Sequence changes in a minibinder against Malassezia globosa ATP23

The binder covers a largely helical surface of the mitochondrial inner membrane protease ATP23 from Malassezia globosa, where proline, methionine and aromatic side chains lie among charged residues and histidines. It is a 70-residue minibinder that meets this surface with two helices. All structures are computed, and the effect of each change is inferred from a predicted interface rather than measured.

Target sequence: MTDDTADPFVVRWLTWCSQALQSHKYPIRSLVDVSSPLSPDTETREDVIARGRCEQWKEDLLRTSPMVRFMVKHLTLIQCNPLSPREDSASQGTPPKLLIASCPPDIAGGFSPSPPERPTAESGILLCANRIFSKAHLEDTISHEMIHWWDHCRFKVDWGNLRHHACSEIRAASLSGDCNWTREINRRHFALSKQHQNCVKRRGILSVRGNPACKSEEMAMKVVEDVWDSCFHDTRPFDEYEFDSI

Starting binder sequence: MSLEIEVLGVRVRVPPEDAEKLGEMLKRIARAARRAYEEGDKELARDLVYIFAKIAKNFGYEVEVNPEEI

Modelled complex:
Amino acid sequence: MTDDTADPFVVRWLTWCSQALQSHKYPIRSLVDVSSPLSPDTETREDVIARGRCEQWKEDLLRTSPMVRFMVKHLTLIQCNPLSPREDSASQGTPPKLLIASCPPDIAGGFSPSPPERPTAESGILLCANRIFSKAHLEDTISHEMIHWWDHCRFKVDWGNLRHHACSEIRAASLSGDCNWTREINRRHFALSKQHQNCVKRRGILSVRGNPACKSEEMAMKVVEDVWDSCFHDTRPFDEYEFDSI
Amino acid sequence: MSLEIEVLGVRVRVPPEDAEKLGEMLKRIARAARRAYEEGDKELARDLVYIFAKIAKNFGYEVEVNPEEI
């Protein structure tokens, strides 16, 4: 129900994640039967291998990655533990909070906040294993999405508000490894001066442009520019260790 | 004026335009890492040094690691 300028990719992602996170169609067979993009008919052998590899990488990162451990700790401190079992009554068959899946081309994965109509539902992260090609890439992806989660819990982000959305994306893209120099070369962006800032702005604009409330690329650009100075320099929670109270 | 921050064998150079905000964030992490080390929590200290270096690298800053601290 977005206008013609909305990015349908983001709309489909939000719909799919809501269904996957809230569905009574877990276990896996049920997901296959209900138009899940992860049906056995569409999942290749390579996709199955990638899911298994990504599960192993996730378990390793949860144990060994300082970035991931830091984010889990700080999420737990604000009552948003991303690893705890879901609290709904149908824990059997409910998807995990960090869901690894094979995603169709039109779904990128990401953080899925609790829907407004179901405020007691917990948030989740969809990790698209068939679009994650290394353990380092997964580390950066998890870190990115956990920053969104932290923003959601700490600041009660309204994801329909473009300024809130832009701010969280700027922070997540900037503080994760998503915009490091190596990834920009792999994306064939070889302009080294201000490369990080340009990457973060580009990704912020693309993300906001996909929000159903965003009517044009010009609107996305304006919003990102409006919040840029405050959000690009907001490095929470990484700068909060020294101060135990806020 | 450019800012150099060093903690537990890792040195980061922050460009002058970033020294007031991003540089201060990095200094806070470095102080936290030093304090954790001094209090005997070596796992936390190593985690914070890793985070210090990782975020500096994400922003494109120069990061130098002393091999004797690895």
């Amino acid at each position: 129900m977005t206008d013609d300028t909305a990015d349908p990719f983001v709309v489909r992602w939000l719909t799919w994640c809501s269904q996957a996170l809230q569905s009574h169609k877990y276990p896996i067979r049920s997901l296959v039967d209900v138009s899940s993009p992860l049906s056995p008919d569409t999942e290749t052998r390579e996709d199955v291998i990638a899911r298994g590899r990504c599960e192993q990488w996730k378990e390793d990162l949860l144990r060994t990655s300082p970035m991931v451990r830091f984010m889990v700790k700080h999420l737990t401190l604000i009552q948003c533990n991303p690893l705890s079992p879901r609290e709904d009554s149908a824990s059997q068959g409910t998807p995990p909070k960090l869901l690894i899946a094979s995603c169709p081309p039109d779904i990128a994965g990401g953080f899925s906040p609790s829907p407004p109509e179901r405020p007691t539902a917990e948030s989740g992260i969809l990790l698209c294993a068939n679009r994650i090609f290394s353990k380092a890439h997964l580390e950066d992806t998890i870190s990115h999405e956990m920053i969104h989660w932290w923003d959601h819990c700490r600041f009660k982000v309204d994801w329909g508000n473009l300024r809130h959305h832009a701010c969280s994306e700027i922070r997540a893209a900037s503080l994760s490894g998503d915009c490091n120099w190596t990834r920009e070369i792999n994306r064939r962006h070889f302009a080294l001066s201000k490369q990080h800032q340009n990457c973060v702005k580009r990704r912020g604009i693309l993300s906001v442009r996909g929000n159903p409330a965003c009517k044009s690329e010009e609107m996305a650009m304006k919003v990102v520019e409006d919040v840029w100075d405050s959000c690009f320099h907001d490095t929470r929670p990484f700068d909060e260790y020294e101060f135990d109270s806020i | 004026m450019s800012l150099e921050i060093e903690v537990l064998g890792v040195r980061v150079r922050v460009p002058p335009e970033d020294a007031e905000k991003l540089g201060e964030m990095l200094k806070r992490i470095a102080r936290a890492a030093r304090r954790a080390y001094e209090e005997g929590d070596k796992e936390l200290a190593r985690d914070l040094v890793y985070i210090f270096a990782k975020i500096a690298k994400n922003f494109g800053y120069e990061v130098e690691v002393n091999p004797e601290e690895i």

At the start, the binder's second helix sets Ile51 against target Pro66, Met67, Phe70 and Phe238, and forms salt bridges with target Arg69 and Asp140. The first helix lies along the target segment from Phe232 to Glu242. Each mutant is made from the best design so far, and all changes are in the binder.

With Asp18→Met, in the first helix, binding is predicted to be compromised. The aspartate has no stable partner, and the methionine only grazes target Phe232. The binder shifts and loses the salt bridge from its Glu43 to target Arg69, which may outweigh so marginal a contact. Asp18 stays.

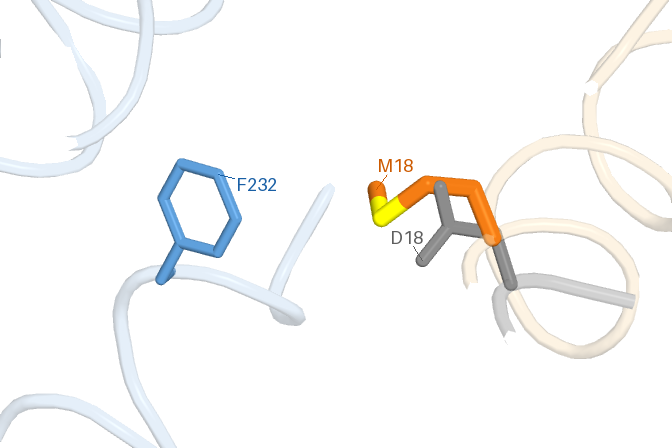
Asp18→Met beside target Phe232, with the old side chain in gray, the new one in orange and the target in blue. Here and below, any dashes link polar atoms that lie close in one sampled model; the text goes by what most predictions agree on, which may be fewer bonds.

The predicted effect of Arg31→His, further along that helix, is neutral. The arginine forms a salt bridge with target Glu242, whereas the shorter, mostly uncharged histidine finds no lasting contact. The bridge appears dispensable in this setting, and the change is not kept.

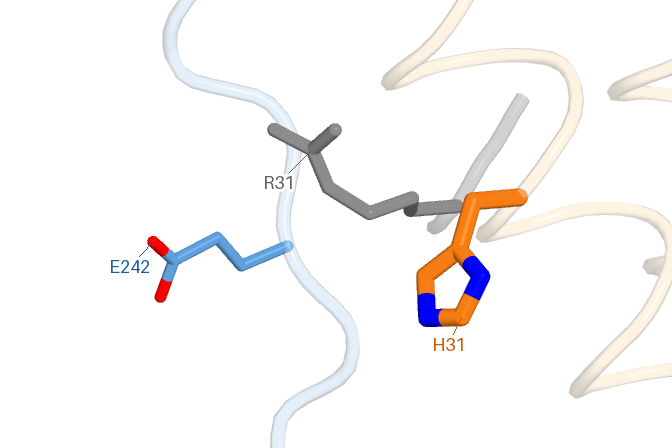
Arg31→His with target Glu242.

Relative to the best design so far, Arg31→Glu is predicted to bind better. It also gives up the bridge to target Glu242 without finding a new partner, while binder Arg28 gains a hydrogen bond to the backbone of target Asp239. The histidine mutant gains that bond too, so the contacts do not explain the improvement. Glu31 is carried forward.

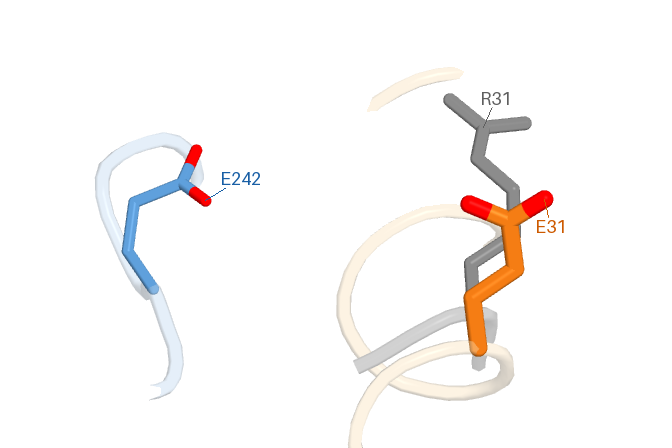
Arg31→Glu with target Glu242.

If Leu22→Met, Met25→Arg, Asn58→Gly and Phe59→Leu are made together, binding is expected to be about unchanged. In the first helix, Met22 still rests on target Phe232 and His233, and Arg25 forms a salt bridge with target Asp239. In the second, Gly58 loses a hydrogen bond to the backbone of target Leu175, while Leu59 preserves nonpolar contact with target Phe232. Gains and losses may cancel as the binder shifts, and none of the changes is kept.

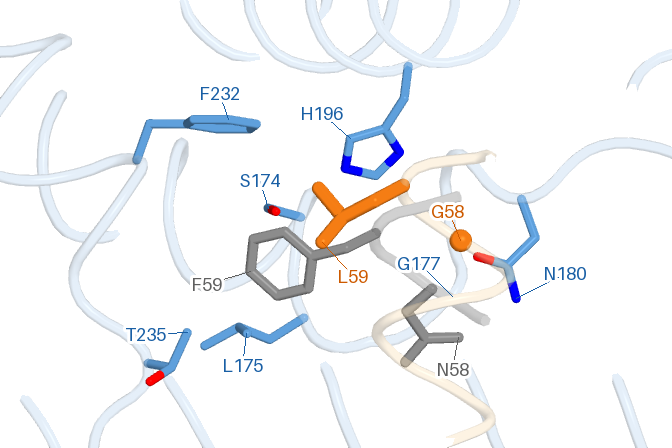
Phe59→Leu and Asn58→Gly among target residues including Leu175, His196 and Phe232.

The effect of Tyr50→Arg, in the second helix, is a reduction in predicted binding. The tyrosine lies against target Pro66 and Met67 and hydrogen-bonds to target Glu139. Arginine retains only the proline contact, and the binder moves. A flat ring with a polar tip seems to suit this site better than a flexible cation, even with an acid nearby. Tyr50 stays.

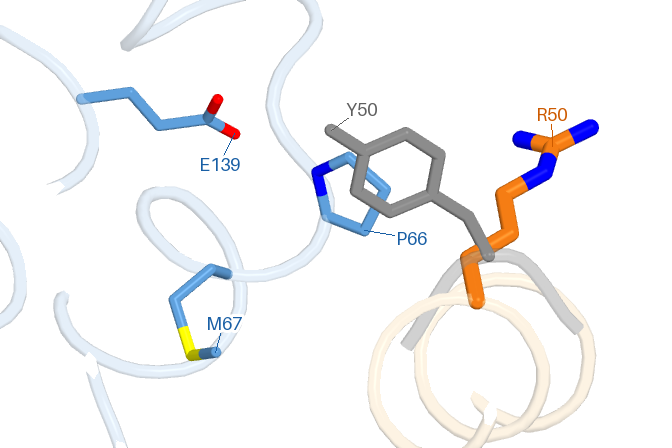
Tyr50→Arg with target Pro66, Met67 and Glu139.

Compared with the best design so far, Phe59→Asn is modelled to bind worse. Packing against target Ser174, Leu175 and Phe232 gives way to a hydrogen bond with target His196. Since leucine is tolerated here in the earlier combination, the likely loss is nonpolar bulk more than the ring itself. Phe59 is retained.

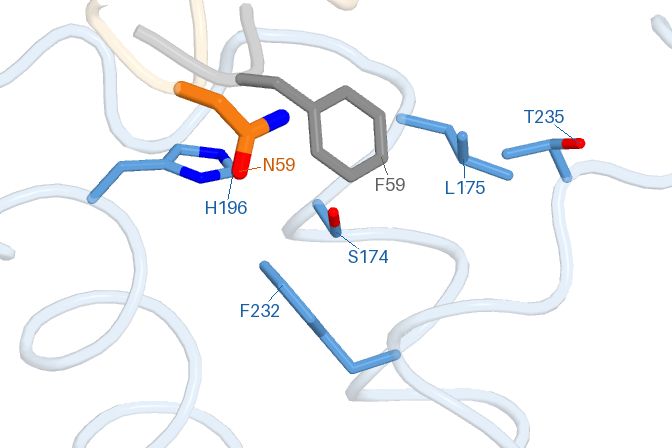
Phe59→Asn with target Ser174, Leu175, His196, Phe232 and Thr235.

If Lys54→Glu is made in the second helix, predicted binding is severely compromised. Lysine lays its long chain on target Met67 and pairs its charge with target Asp140. Glutamate does neither, merely brushing target Asn180 as the binder shifts. The lost contacts, together with repulsion between the acids, plausibly account for the large drop. Lys54 stays.

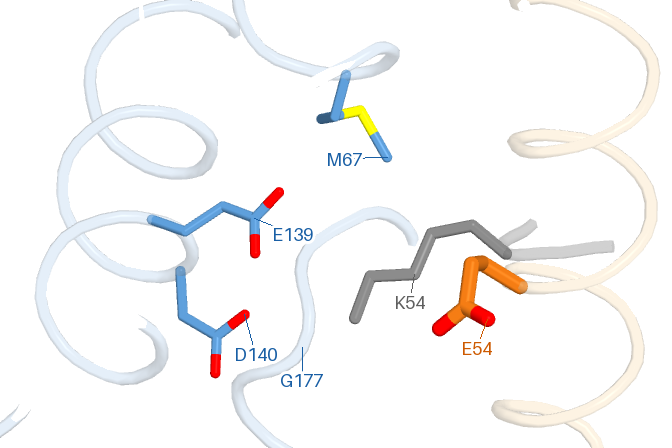
Lys54→Glu with target Met67, Glu139, Asp140 and Gly177.

The computed effect of Leu22→Asp on binding is an improvement. Leucine's packing against target Phe232 and His233 is replaced by a hydrogen bond to that histidine. The binder resettles, bringing its Met25 against target His233 and its Arg28 to the same residue's backbone. The benefit may come from this wider rearrangement as much as from the new bond. Asp22 is carried forward with Glu31.

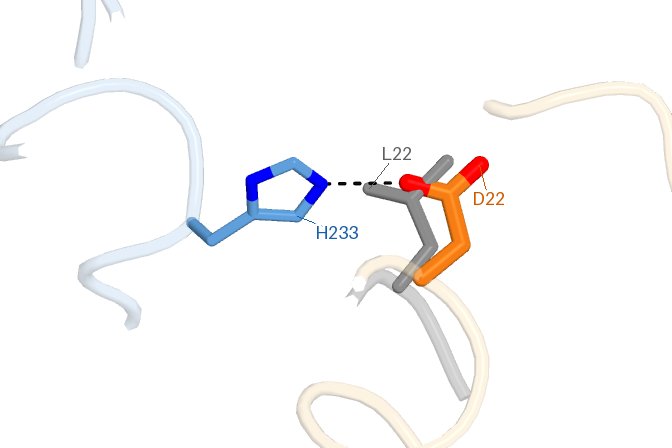
Leu22→Asp with target His233, the old binder superimposed on the new pose.

Relative to the best design so far, Glu39→Lys is predicted to bind about the same. This first-helix position has no regular partner as glutamate, but as lysine it reaches target Ser245. That contact apparently adds little, and the change is not adopted.

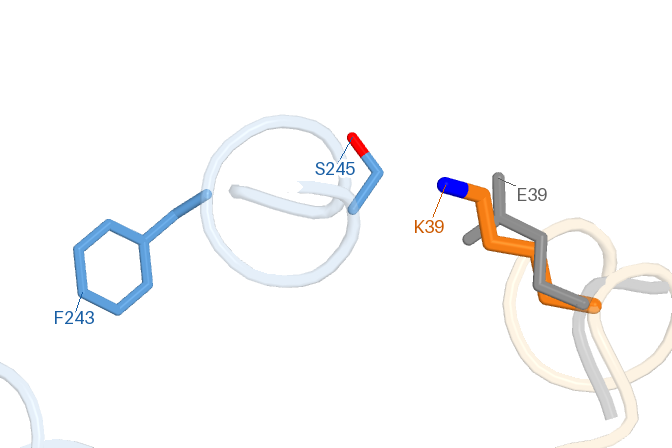
Glu39→Lys with target Phe243 and Ser245.

With Asp22→Arg, Ile29→Met, Arg35→Phe and Asn58→Ser combined, binding is expected to suffer. Arg22 replaces the hydrogen bond to target His233 with bonds to target Ser174 and the Phe232 backbone, and binder position 29 moves from target Thr235 to Phe238. Phe35 loses the arginine's contact with target Tyr241, while Ser58 adds bonds to the backbone of target Ser174 and Ser176. The binder shifts, and the new bonds apparently do not compensate for what is lost. No single change can be blamed, and all are discarded.

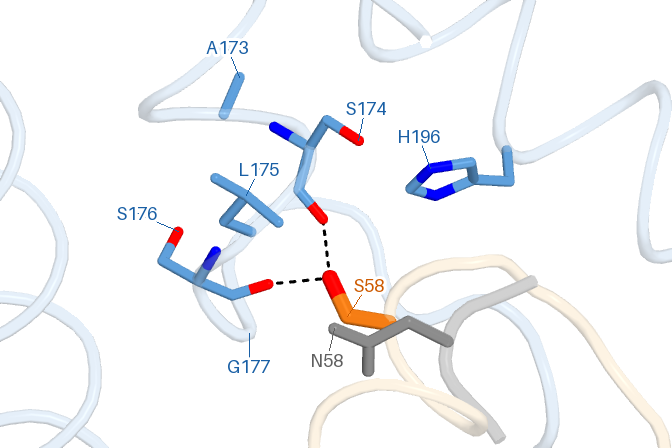
Asn58→Ser among target residues including Ser174, Ser176 and His196.

The joint effect of Glu20→Lys, Asp22→Met, Glu31→Arg and Asn58→Gly on predicted binding is neutral. Binder position 20 makes no stable contact in either form. Met22 trades the bond to target His233 for packing against target Phe232, Arg31 only skims target Tyr241, and Gly58 retains a backbone hydrogen bond to target His196. That bond needs no side chain, which may explain why glycine is tolerated. The set is not kept.

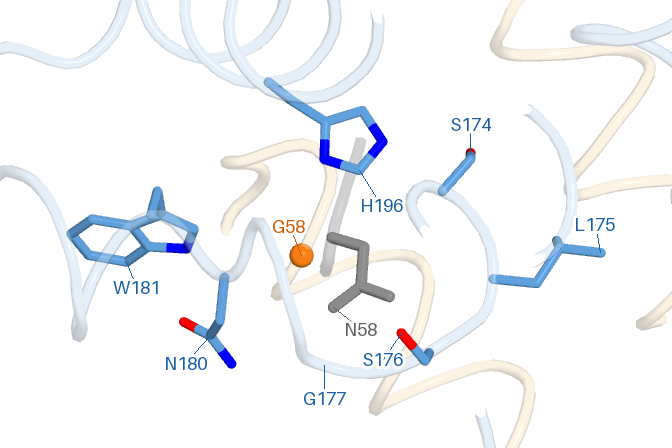
Asn58→Gly among target residues including Leu175, Asn180 and His196.

Against the best design so far, the mutant carrying Glu31→Arg, Glu39→Arg, Val65→Ile and Pro67→Glu is predicted to bind better. Neither outgoing glutamate holds a target contact. Arg31 restores the salt bridge with target Glu242, and Arg39 lightly touches target Tyr241 and Asp244. Binder positions 65, in a strand, and 67, in a loop, have no lasting contact before or after. Added positive charge may suit this acidic stretch, but glutamate outperforms arginine at position 31 in the earlier single mutant, and no one change can take the credit. All four are carried forward.

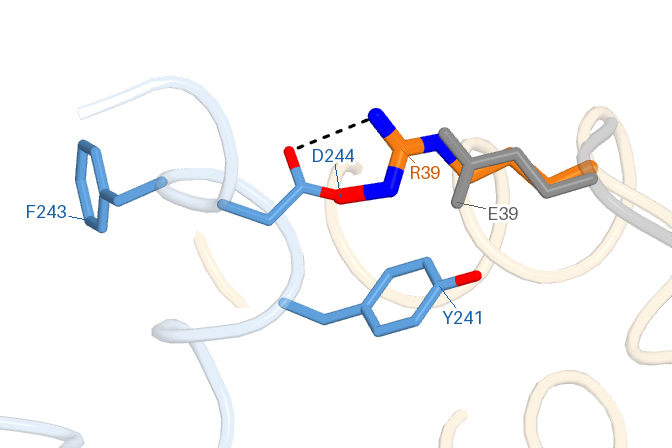
Glu39→Arg with target Tyr241, Phe243 and Asp244.

If Met25→Ala, Ile29→Leu, Asp47→Lys and Asn58→Ala are made together, predicted binding is far poorer. The binder can no longer be placed reliably, so its new contacts are unknown. Beforehand, Met25 rests on target His233 and Thr235, Ile29 on target Thr235 and Phe238, and Asn58 on target His196, while Asp47 pairs with target Arg69. Trimming side chains while reversing a paired charge could explain the result, although the contributions cannot be separated. The mutant is dropped.

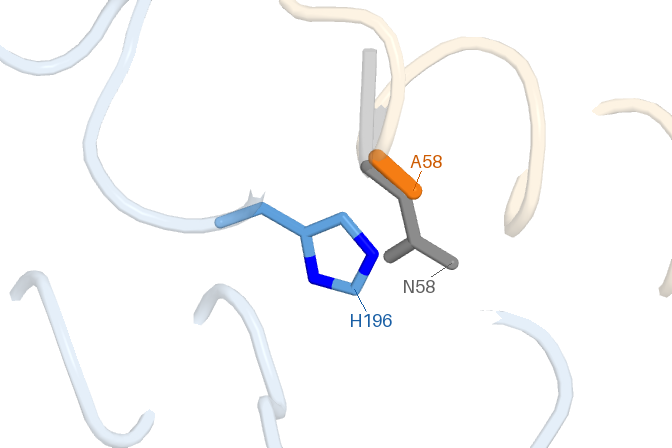
Asn58→Ala with target His196, the old binder superimposed on the new pose.

The modelled effect of Lys57→Arg, in the second helix, is neutral. Lysine just reaches target Trp181, and arginine makes similarly faint contact with target Asn180, Thr182 and Ile185. The charge is conserved at what seems a peripheral position, and Lys57 stays.

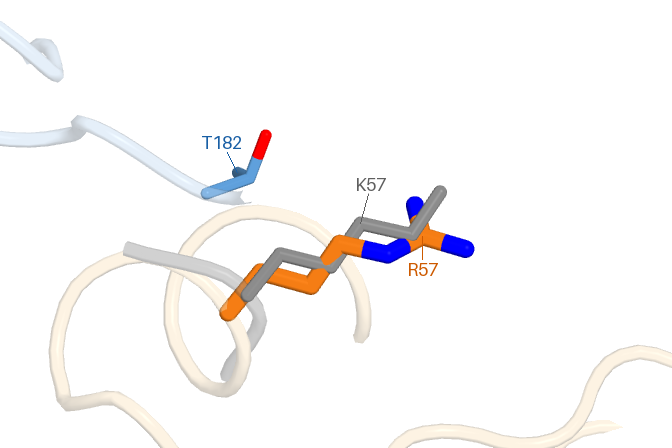
Lys57→Arg with target Thr182.

The best design overall carries Leu22→Asp, Glu39→Arg, Val65→Ile and Pro67→Glu, with position 31 back to its original arginine. It is predicted to bind far better than the start, and its interface is modelled with confidence.

Final binder sequence: MSLEIEVLGVRVRVPPEDAEKDGEMLKRIARAARRAYERGDKELARDLVYIFAKIAKNFGYEVEINEEEI

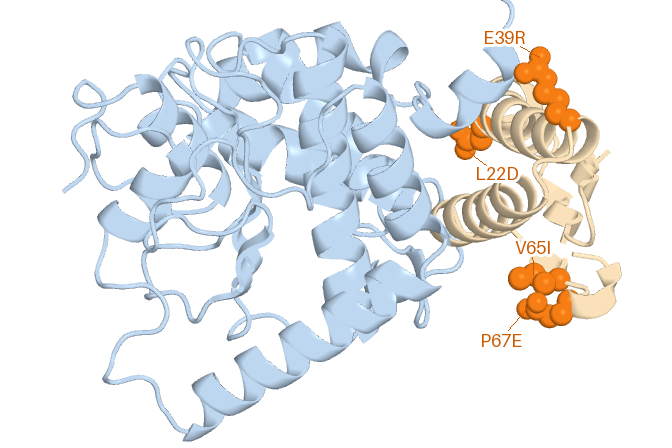
The whole final complex, with the target in pale blue, the binder in pale orange and side chains that differ from the start as orange spheres.

The predictions favor a binder whose second helix covers target Pro66, Met67, Phe70 and Phe238 with nonpolar side chains. Binder Leu44, Leu48, Ile51 and Ile55 supply these, although none is varied here. Around them, single changes support an aromatic residue at binder position 50, a lysine at 54 facing target Asp140, and nonpolar bulk at 59 against target Phe232. An acid at binder position 47, facing target Arg69, and packing side chains at 25 and 29 are supported only by their contacts and by combined mutants.

On the binder's first helix, the predictions prefer aspartate to leucine at position 22, beside target His233, and favor arginines at 31 and 39 as part of a combination. They disfavor methionine at 18, arginine at 50, asparagine at 59 and especially glutamate at 54. An added hydrogen bond or salt bridge is not in itself a sign of better predicted binding, and has to be weighed against the contacts it displaces.